# A nanobody against a DUF1971 protein, replacement by replacement

A phenylalanine on a loop of the bacterial DUF1971 domain-containing protein is the landmark of this site, which is built almost entirely from loops.

Target sequence: MNYQNEALPQGAVKAGSTPSMTEETVVPGILKKHLAPKGKFGYLVVEEGALQFVWEDDADNVLDADPEHPILIFPERYHHVSITGKVRFRVEFYDVGGIDIADSLSNEGERPGEDFL

Starting nanobody: QVQLVESGGGLVQAGGSLRLSCAASGFTVSTSFMAWYRQAPGKEREWVAAIFGRKGYIKYADSVKGRFTISRDNAKNTVYLQMNSLKPEDTAVYYCYVGLGRKYWGQGTQVTVSA

Folding the sequences together gives this model.
Amino acid sequence: MNYQNEALPQGAVKAGSTPSMTEETVVPGILKKHLAPKGKFGYLVVEEGALQFVWEDDADNVLDADPEHPILIFPERYHHVSITGKVRFRVEFYDVGGIDIADSLSNEGERPGEDFL
Amino acid sequence: QVQLVESGGGLVQAGGSLRLSCAASGFTVSTSFMAWYRQAPGKEREWVAAIFGRKGYIKYADSVKGRFTISRDNAKNTVYLQMNSLKPEDTAVYYCYVGLGRKYWGQGTQVTVSA
């Protein structure tokens, strides 16, 4: 098992969340290369089962997630989720007070989480 | 009380190097989103580099990639910016930044790169 071992940054403020999703209801865009909402951290919480998470710039280092091991999703870093079995999970979105970081970042790429802010 | 104090700026010839420091207090650097920004005269403030996470995930603006290195010393609660191969277009006031639900900025340190 290869866990991320990260935590939400101090002072993070919740800005939104997906509903709970399963292997059958998952937002398709998160299974492909994408970005978190502009200027936001994502916090992927597994409610039941397990899934895998991959940074596109570190693809050989596949991360595992389960109810005890969430994934912190960094702003403006390309990633995708891989589902290998039954799972239920959600993605929460957080702001750390900095629209300035978002001003310097590209508007390219898919950002499916923005529908849930 | 959140405080960010930058130091290490100065005048340097093109091709030279400077190391900036940002001493932080009132919060923990290792668990915060830390960044460096800069603002040249007549221009908008622009992001330069960021560091976050227990393992120290790092991201750079394209204009400084390969020349600048962000780092931190968690024991000293300090963030650094090593600036190598400096160019006149790097001339700016450099600001340390932390996002803690709102924006916090240091007072800035001047970097001037002569041709």

Numbering runs sequentially along each chain, without an antibody scheme. The landmark, target Phe74, faces the binder's CDR2, while CDR3 lies along target Val96, Gly97 and Gly98. All structures and binding effects here are computed, and none is measured. Each mutant is made from the running best and compared with it.

## Tyr97Trp and Arg102Leu

In CDR3, Tyr97 hydrogen-bonds to the backbone of target Gly97 and Gly98, and binder Arg102 grazes target Val96 and Gly97. Replacing them with tryptophan and leucine is predicted to weaken binding greatly. No reliable pose emerges, so the missing hydroxyl is only a suspect.

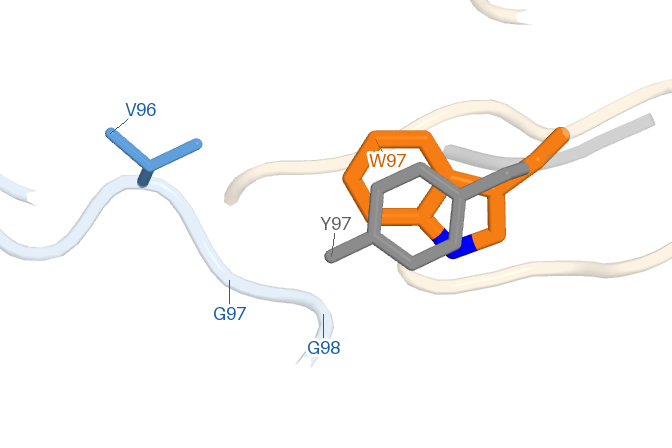
Tyr97Trp, with the old side chain gray, the new one orange, and target Val96, Gly97 and Gly98 blue. In every panel, a dashed line is a polar contact in that particular model; the text goes by what most predictions agree on, which may be fewer bonds.

## Gly99Ile and Gly101Asn

Two CDR3 glycines become isoleucine and asparagine. Gly99 lightly touches target Gln10 and Val96, while Gly101 pairs backbone to backbone with target Gly11 and Val96. The mutant scores far below the running best and cannot be placed with confidence. Perhaps the loop lacks room for these side chains.

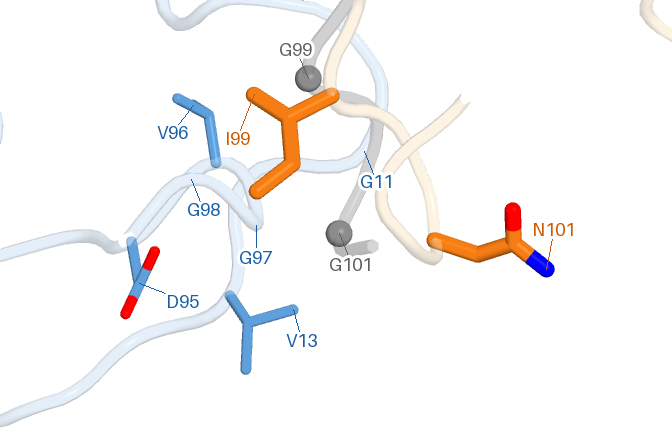
Gly99Ile and Gly101Asn beside target Gly11, Val96 and Gly97.

## Lys103Arg

Lys103 in CDR3 makes a main-chain hydrogen bond with target Gly97 and rests on target Gly98. Arginine here leaves predicted binding about the same and is not kept. It packs against both glycines and bonds to their backbone, but binder Tyr97 loses its bond to Gly98, suggesting an even trade.

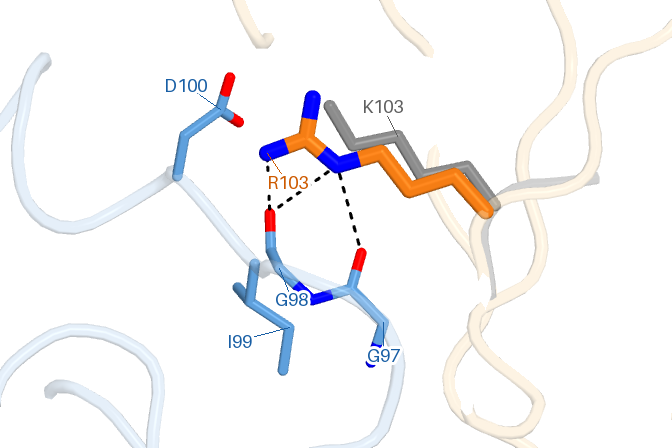
Lys103Arg alongside target Gly97 through Asp100.

## Gly99Ile and Gly101Val

Binder Gly99, at the edge of target Val96, again becomes isoleucine, while the backbone-bonding Gly101 becomes valine. The calculation strongly disfavors the pair and finds no dependable pose. Both residues are beta-branched and may resist backbone angles that glycine adopts easily.

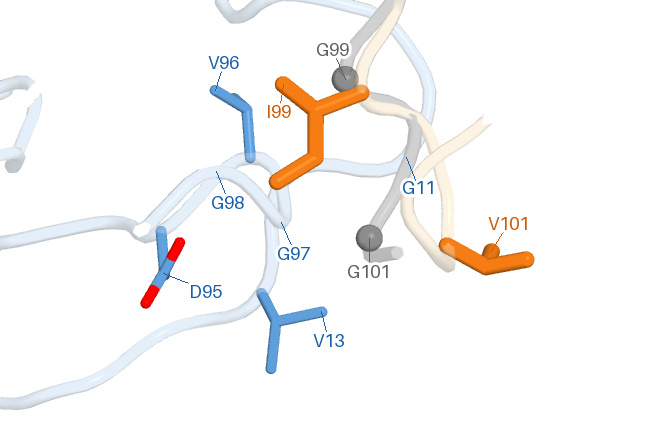
Gly99Ile and Gly101Val near target Gly11, Val13 and Val96.

## Phe33Tyr and Lys55Asp

Phe33 in CDR1 sits against target Phe41, Val96 and Ile101, and the backbone of CDR2's Lys55 bonds to target Glu6. With tyrosine and aspartate in their places, the nanobody is expected to be a weaker binder. Its pose is uncertain. A hydroxyl could be costly among hydrophobic neighbors, though the replacements are not separated here.

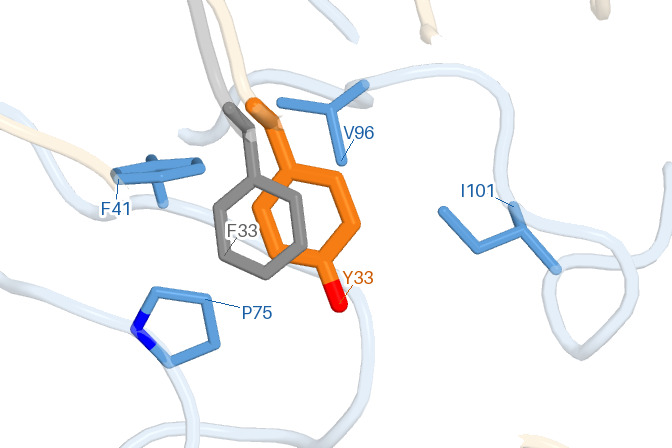
Phe33Tyr among target Phe41, Pro75, Val96 and Ile101.

## Phe33Lys and Lys59Arg

Lysine replaces binder Phe33 in that hydrophobic patch, and arginine replaces CDR2's Lys59, which lies against target Glu76 and Leu105. This is predicted to destabilize the complex severely, and no convincing arrangement results. Burying a charge where the ring sat is a plausible cause.

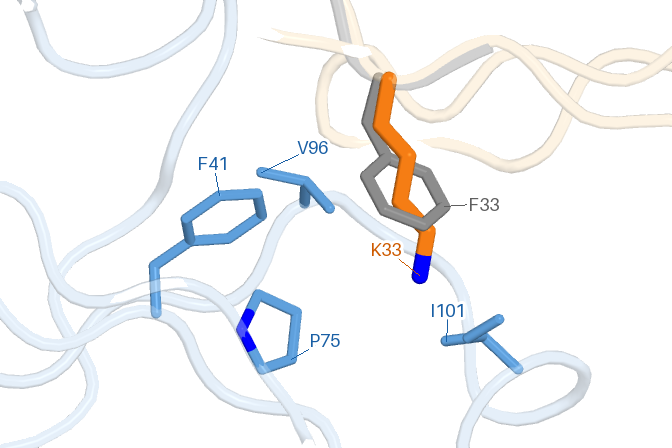
Phe33Lys facing target Phe41, Val96 and Ile101.

## Lys59Tyr and Leu100Thr

Binder Lys59, beside target Glu76, becomes tyrosine. Leu100 in CDR3, which leans on target Gln10 and pairs with the backbone of target Val96, becomes threonine. The mutant scores below the running best. Without a trustworthy pose, contacts cannot say why.

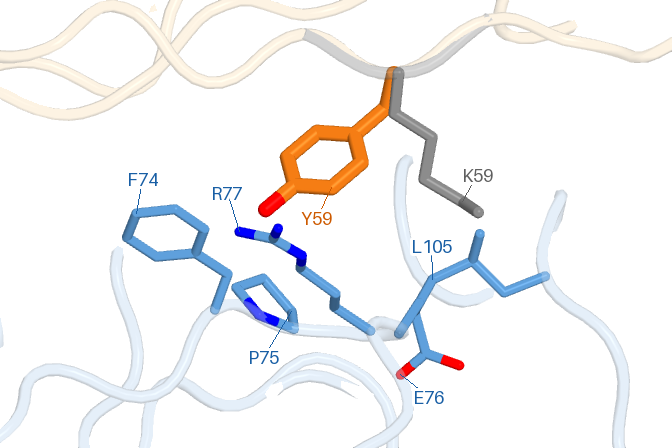
Lys59Tyr near target Glu76, Arg77 and Leu105.

## Tyr97Asp and Gly101Ser

Aspartate and serine replace binder Tyr97 and Gly101, both hydrogen-bonded to the target's main chain. Binding is predicted to weaken sharply, and the geometry is unresolved. Aspartate probably falls short of tyrosine's reach, and serine may crowd a close backbone approach.

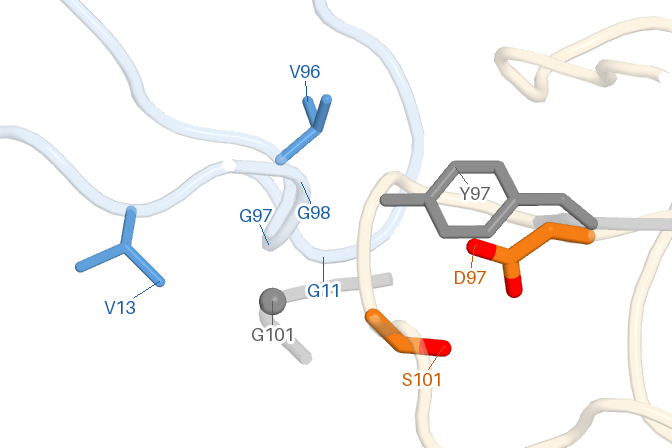
Tyr97Asp and Gly101Ser with target Gly11 and Val96 through Gly98.

## Tyr97Asn

Binder Tyr97, which reaches the backbone of target Gly97 and Gly98, changes alone to asparagine. The result is strongly disfavored by the calculation, with no secure pose. A polar group is apparently insufficient without the length or bulk of the ring.

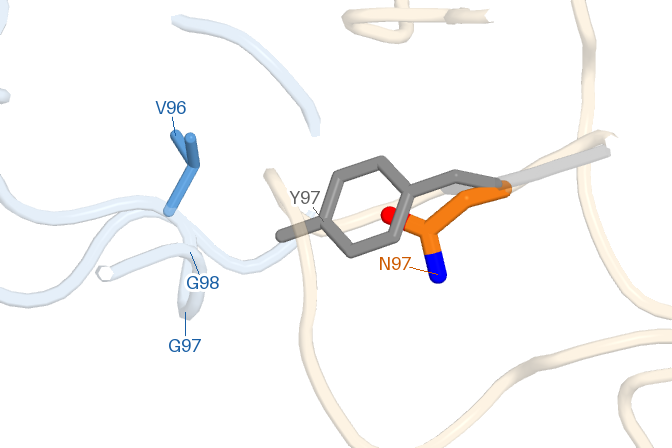
Tyr97Asn opposite target Val96, Gly97 and Gly98.

## Arg54Gly and Gly99Leu

Arg54 in CDR2, which packs against and hydrogen-bonds to target Asn5 and Glu6, becomes glycine, and the lightly engaged binder Gly99 becomes leucine. The mutant is expected to be a much weaker binder and has no settled placement. Lost arginine contacts or crowding in CDR3 could each explain it.

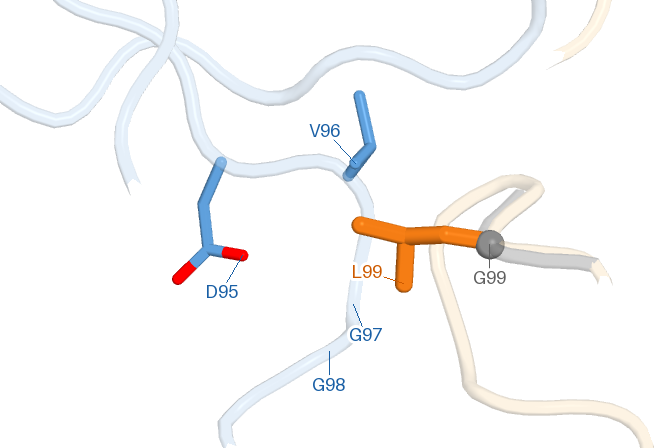
Gly99Leu beside target Asp95 through Gly98.

## Thr28His

Histidine replaces CDR1's Thr28, which only brushes target Gln10. The mutant scores about level with the running best and is set aside. Histidine makes the same marginal contact, as suits a peripheral position. Binder Tyr97 again loses its bond to target Gly98, at no evident cost.

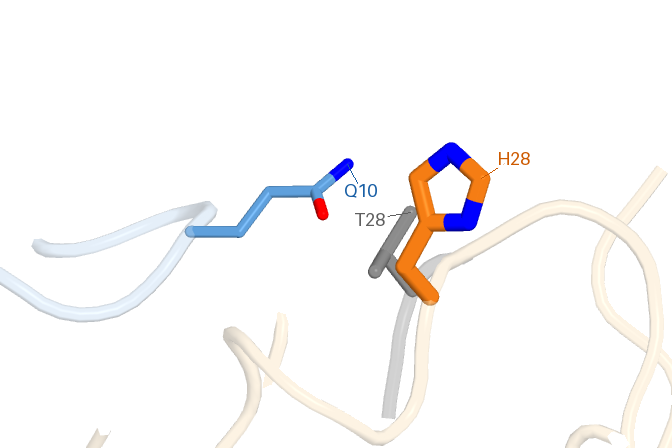
Thr28His next to target Gln10.

## Gly99Glu

Binder Gly99, in faint contact with target Gln10 and Val96, changes alone to glutamate. This is predicted to destabilize the complex greatly, leaving no credible pose. A long, charged side chain probably fits poorly beside the valine. The starting design remains the running best.

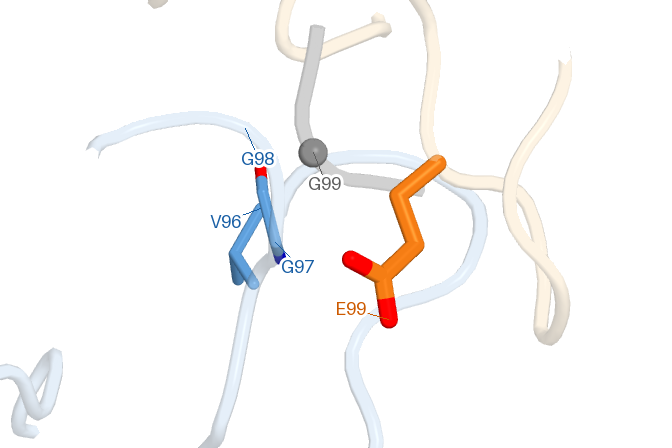
Gly99Glu near target Val96, Gly97 and Gly98.

## Thr31Pro and Lys55Val

Thr31 in CDR1, paired backbone to backbone with target Gln10, becomes proline. Binder Lys55, whose main chain bonds to target Glu6, becomes valine. The pair is predicted to strengthen binding greatly, and the mutant becomes the running best.

Val55 keeps the Glu6 bond and adds packing against target Phe74. Pro31 gives up the Gln10 bond and merely skims target Pro9, while binder Phe52 leaves target Phe41. The gain may come from valine's hydrophobic contact, from proline stiffening CDR1, or from both.

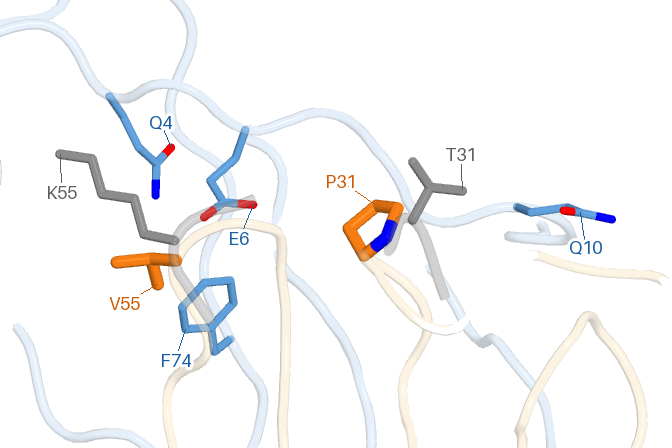
Thr31Pro and Lys55Val with target Glu6, Gln10 and Phe74.

## Phe33Met and Leu100Glu

Methionine replaces binder Phe33 against target Phe41, Val96 and Ile101, and glutamate replaces binder Leu100 beside target Gln10 and Val96. The mutant scores far below the running best.

Met33 reaches target Val96 and Ile99 but loses Phe41 and Ile101. Glu100 scarcely meets Gln10 and drops the backbone bond to Val96, and binder Gly101 releases target Gly11. Hydrophobic packing and backbone pairing both seem to suffer.

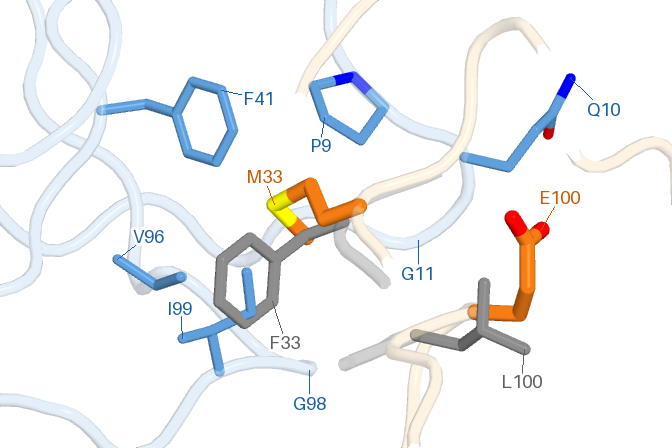
Phe33Met and Leu100Glu with target Gln10, Phe41, Val96 and Ile99.

## Phe52Met and Val55Asp

In CDR2, methionine replaces Phe52, which covers target Phe74 and Pro75, and aspartate replaces Val55, which contacts target Glu6 and Phe74. The calculation favors the pair, and both are carried forward.

Met52 keeps the ring's partners and adds target Phe41, while binder Lys59 gains a bond to the backbone of target Glu76. Asp55 retains its main-chain bond but leaves Phe74 and brings a like charge close to Glu6. Methionine's flexible fit therefore seems the likelier benefit, though no mutant isolates it.

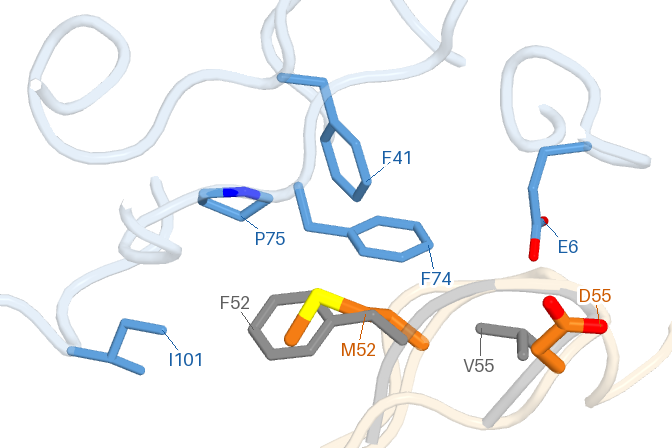
Phe52Met and Val55Asp with target Glu6, Phe41, Phe74 and Pro75.

## Gly53Ala and Tyr57Phe

Gly53 in CDR2, just touching target Glu6 and Phe74, gains a methyl group. Binder Tyr57, lying on target Phe74 and Arg77, loses its hydroxyl. Together they are predicted to weaken binding substantially, and the pose becomes unreliable. The turn may need glycine, or the hydroxyl may matter.

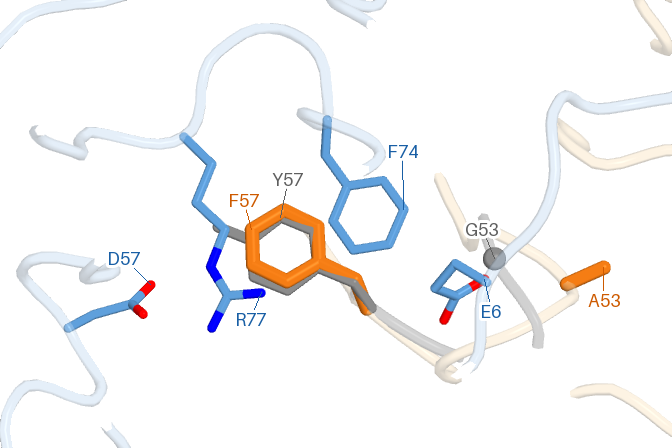
Gly53Ala and Tyr57Phe near target Glu6, Asp57, Phe74 and Arg77.

## Gly99Pro

Proline replaces binder Gly99, still only grazing target Gln10 and Val96. It is predicted to stabilize the complex and joins the running best.

Pro99 nestles against target Val96 and Gly97, and binder Tyr57 gains a hydrogen bond to target Asp57. In exchange, the binder loses Met52's packing with target Phe41, Gly101's bond to target Gly11 and Lys103's packing with target Gly98. The compact ring may fill a shallow space and fix the loop's shape in a way that glutamate, and possibly leucine and isoleucine, cannot.

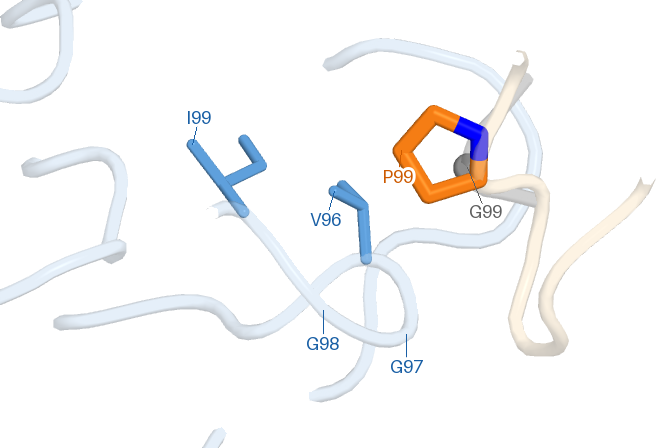
Gly99Pro beside target Val96 through Ile99.

## Phe27Leu and Met52Trp

Phe27 in CDR1, at the fringe of target Gln10, becomes leucine, and binder Met52, on target Phe74 and Pro75, becomes tryptophan. The pair is heavily disfavored by the calculation.

Trp52 adds target Phe41, and binder Trp47 and Lys103 also gain packing. However, binder Tyr37, Tyr57 and Lys59 lose their hydrogen bonds to target Asp100, Asp57 and Glu76, respectively. The bulky indole may push the surfaces out of register.

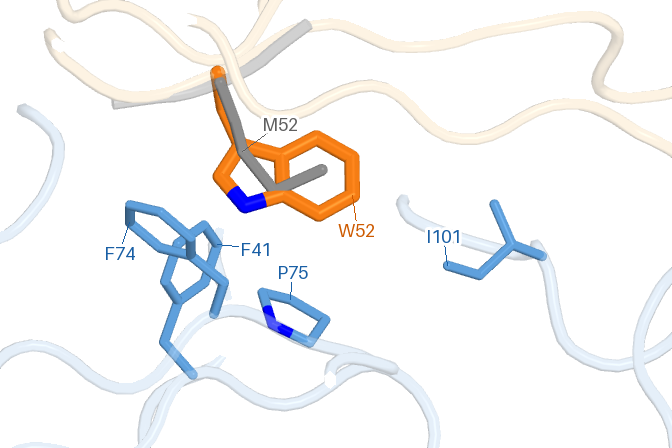
Met52Trp among target Phe41, Phe74, Pro75 and Ile101.

## Pro31Thr and Gly101Arg

Binder Pro31, now glancing off target Glu6, reverts to threonine, and binder Gly101, backbone-bonded to target Val96, becomes arginine. The mutant is expected to be a far weaker binder.

Thr31 brushes target Pro9 without recovering its original bond, and Arg101 trades the Val96 bond for slight contact with target Gly11. Binder Tyr37, Tyr57 and Tyr97 also lose hydrogen bonds. Arginine may pry CDR3 away, although the reversion could contribute.

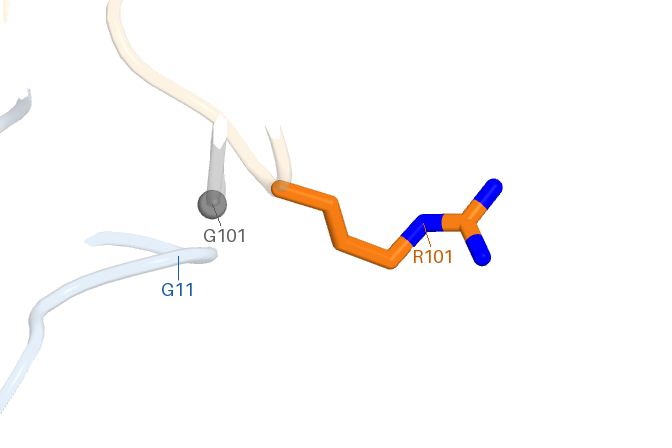
Gly101Arg next to target Gly11.

## Thr31Pro, Phe52Met, Lys55Asp and Gly99Pro together

The overall best carries these four replacements. It scores far above the starting nanobody, and its interface is predicted with confidence.

Final sequence: QVQLVESGGGLVQAGGSLRLSCAASGFTVSPSFMAWYRQAPGKEREWVAAIMGRDGYIKYADSVKGRFTISRDNAKNTVYLQMNSLKPEDTAVYYCYVPLGRKYWGQGTQVTVSA

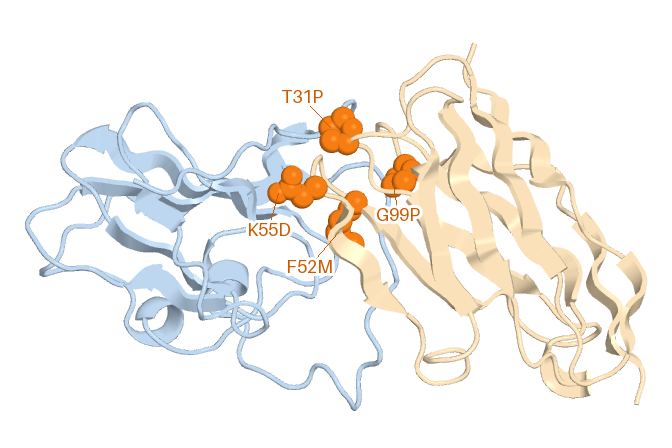
The final complex, with the target pale blue, the binder pale orange, and side chains that differ from the start as orange spheres.

The predictions favor a CDR3 that lies close along target Val96 to Gly98. That means compact proline at binder position 99, Leu100 and Gly101 pairing with the target backbone, and tyrosine's reach at 97. Glutamate at 99 and asparagine at 97 are each strongly disfavored alone. So is every mutant with a side chain at 101, though each carries another replacement.

Over the hydrophobic surface, they favor binder Phe33 against target Phe41, Ile99 and Ile101, and flexible Met52 against target Phe74 and Pro75. Around these, binder Tyr37, Arg54, Tyr57 and Lys59 supply long, hydrogen-bonding side chains. Support for Pro31, Met52 and Asp55 comes only from paired replacements. On this computed evidence, avoid charge at binder positions 33 and 100, extra bulk at 52 and 53, and packing gained at the expense of the surrounding hydrogen bonds.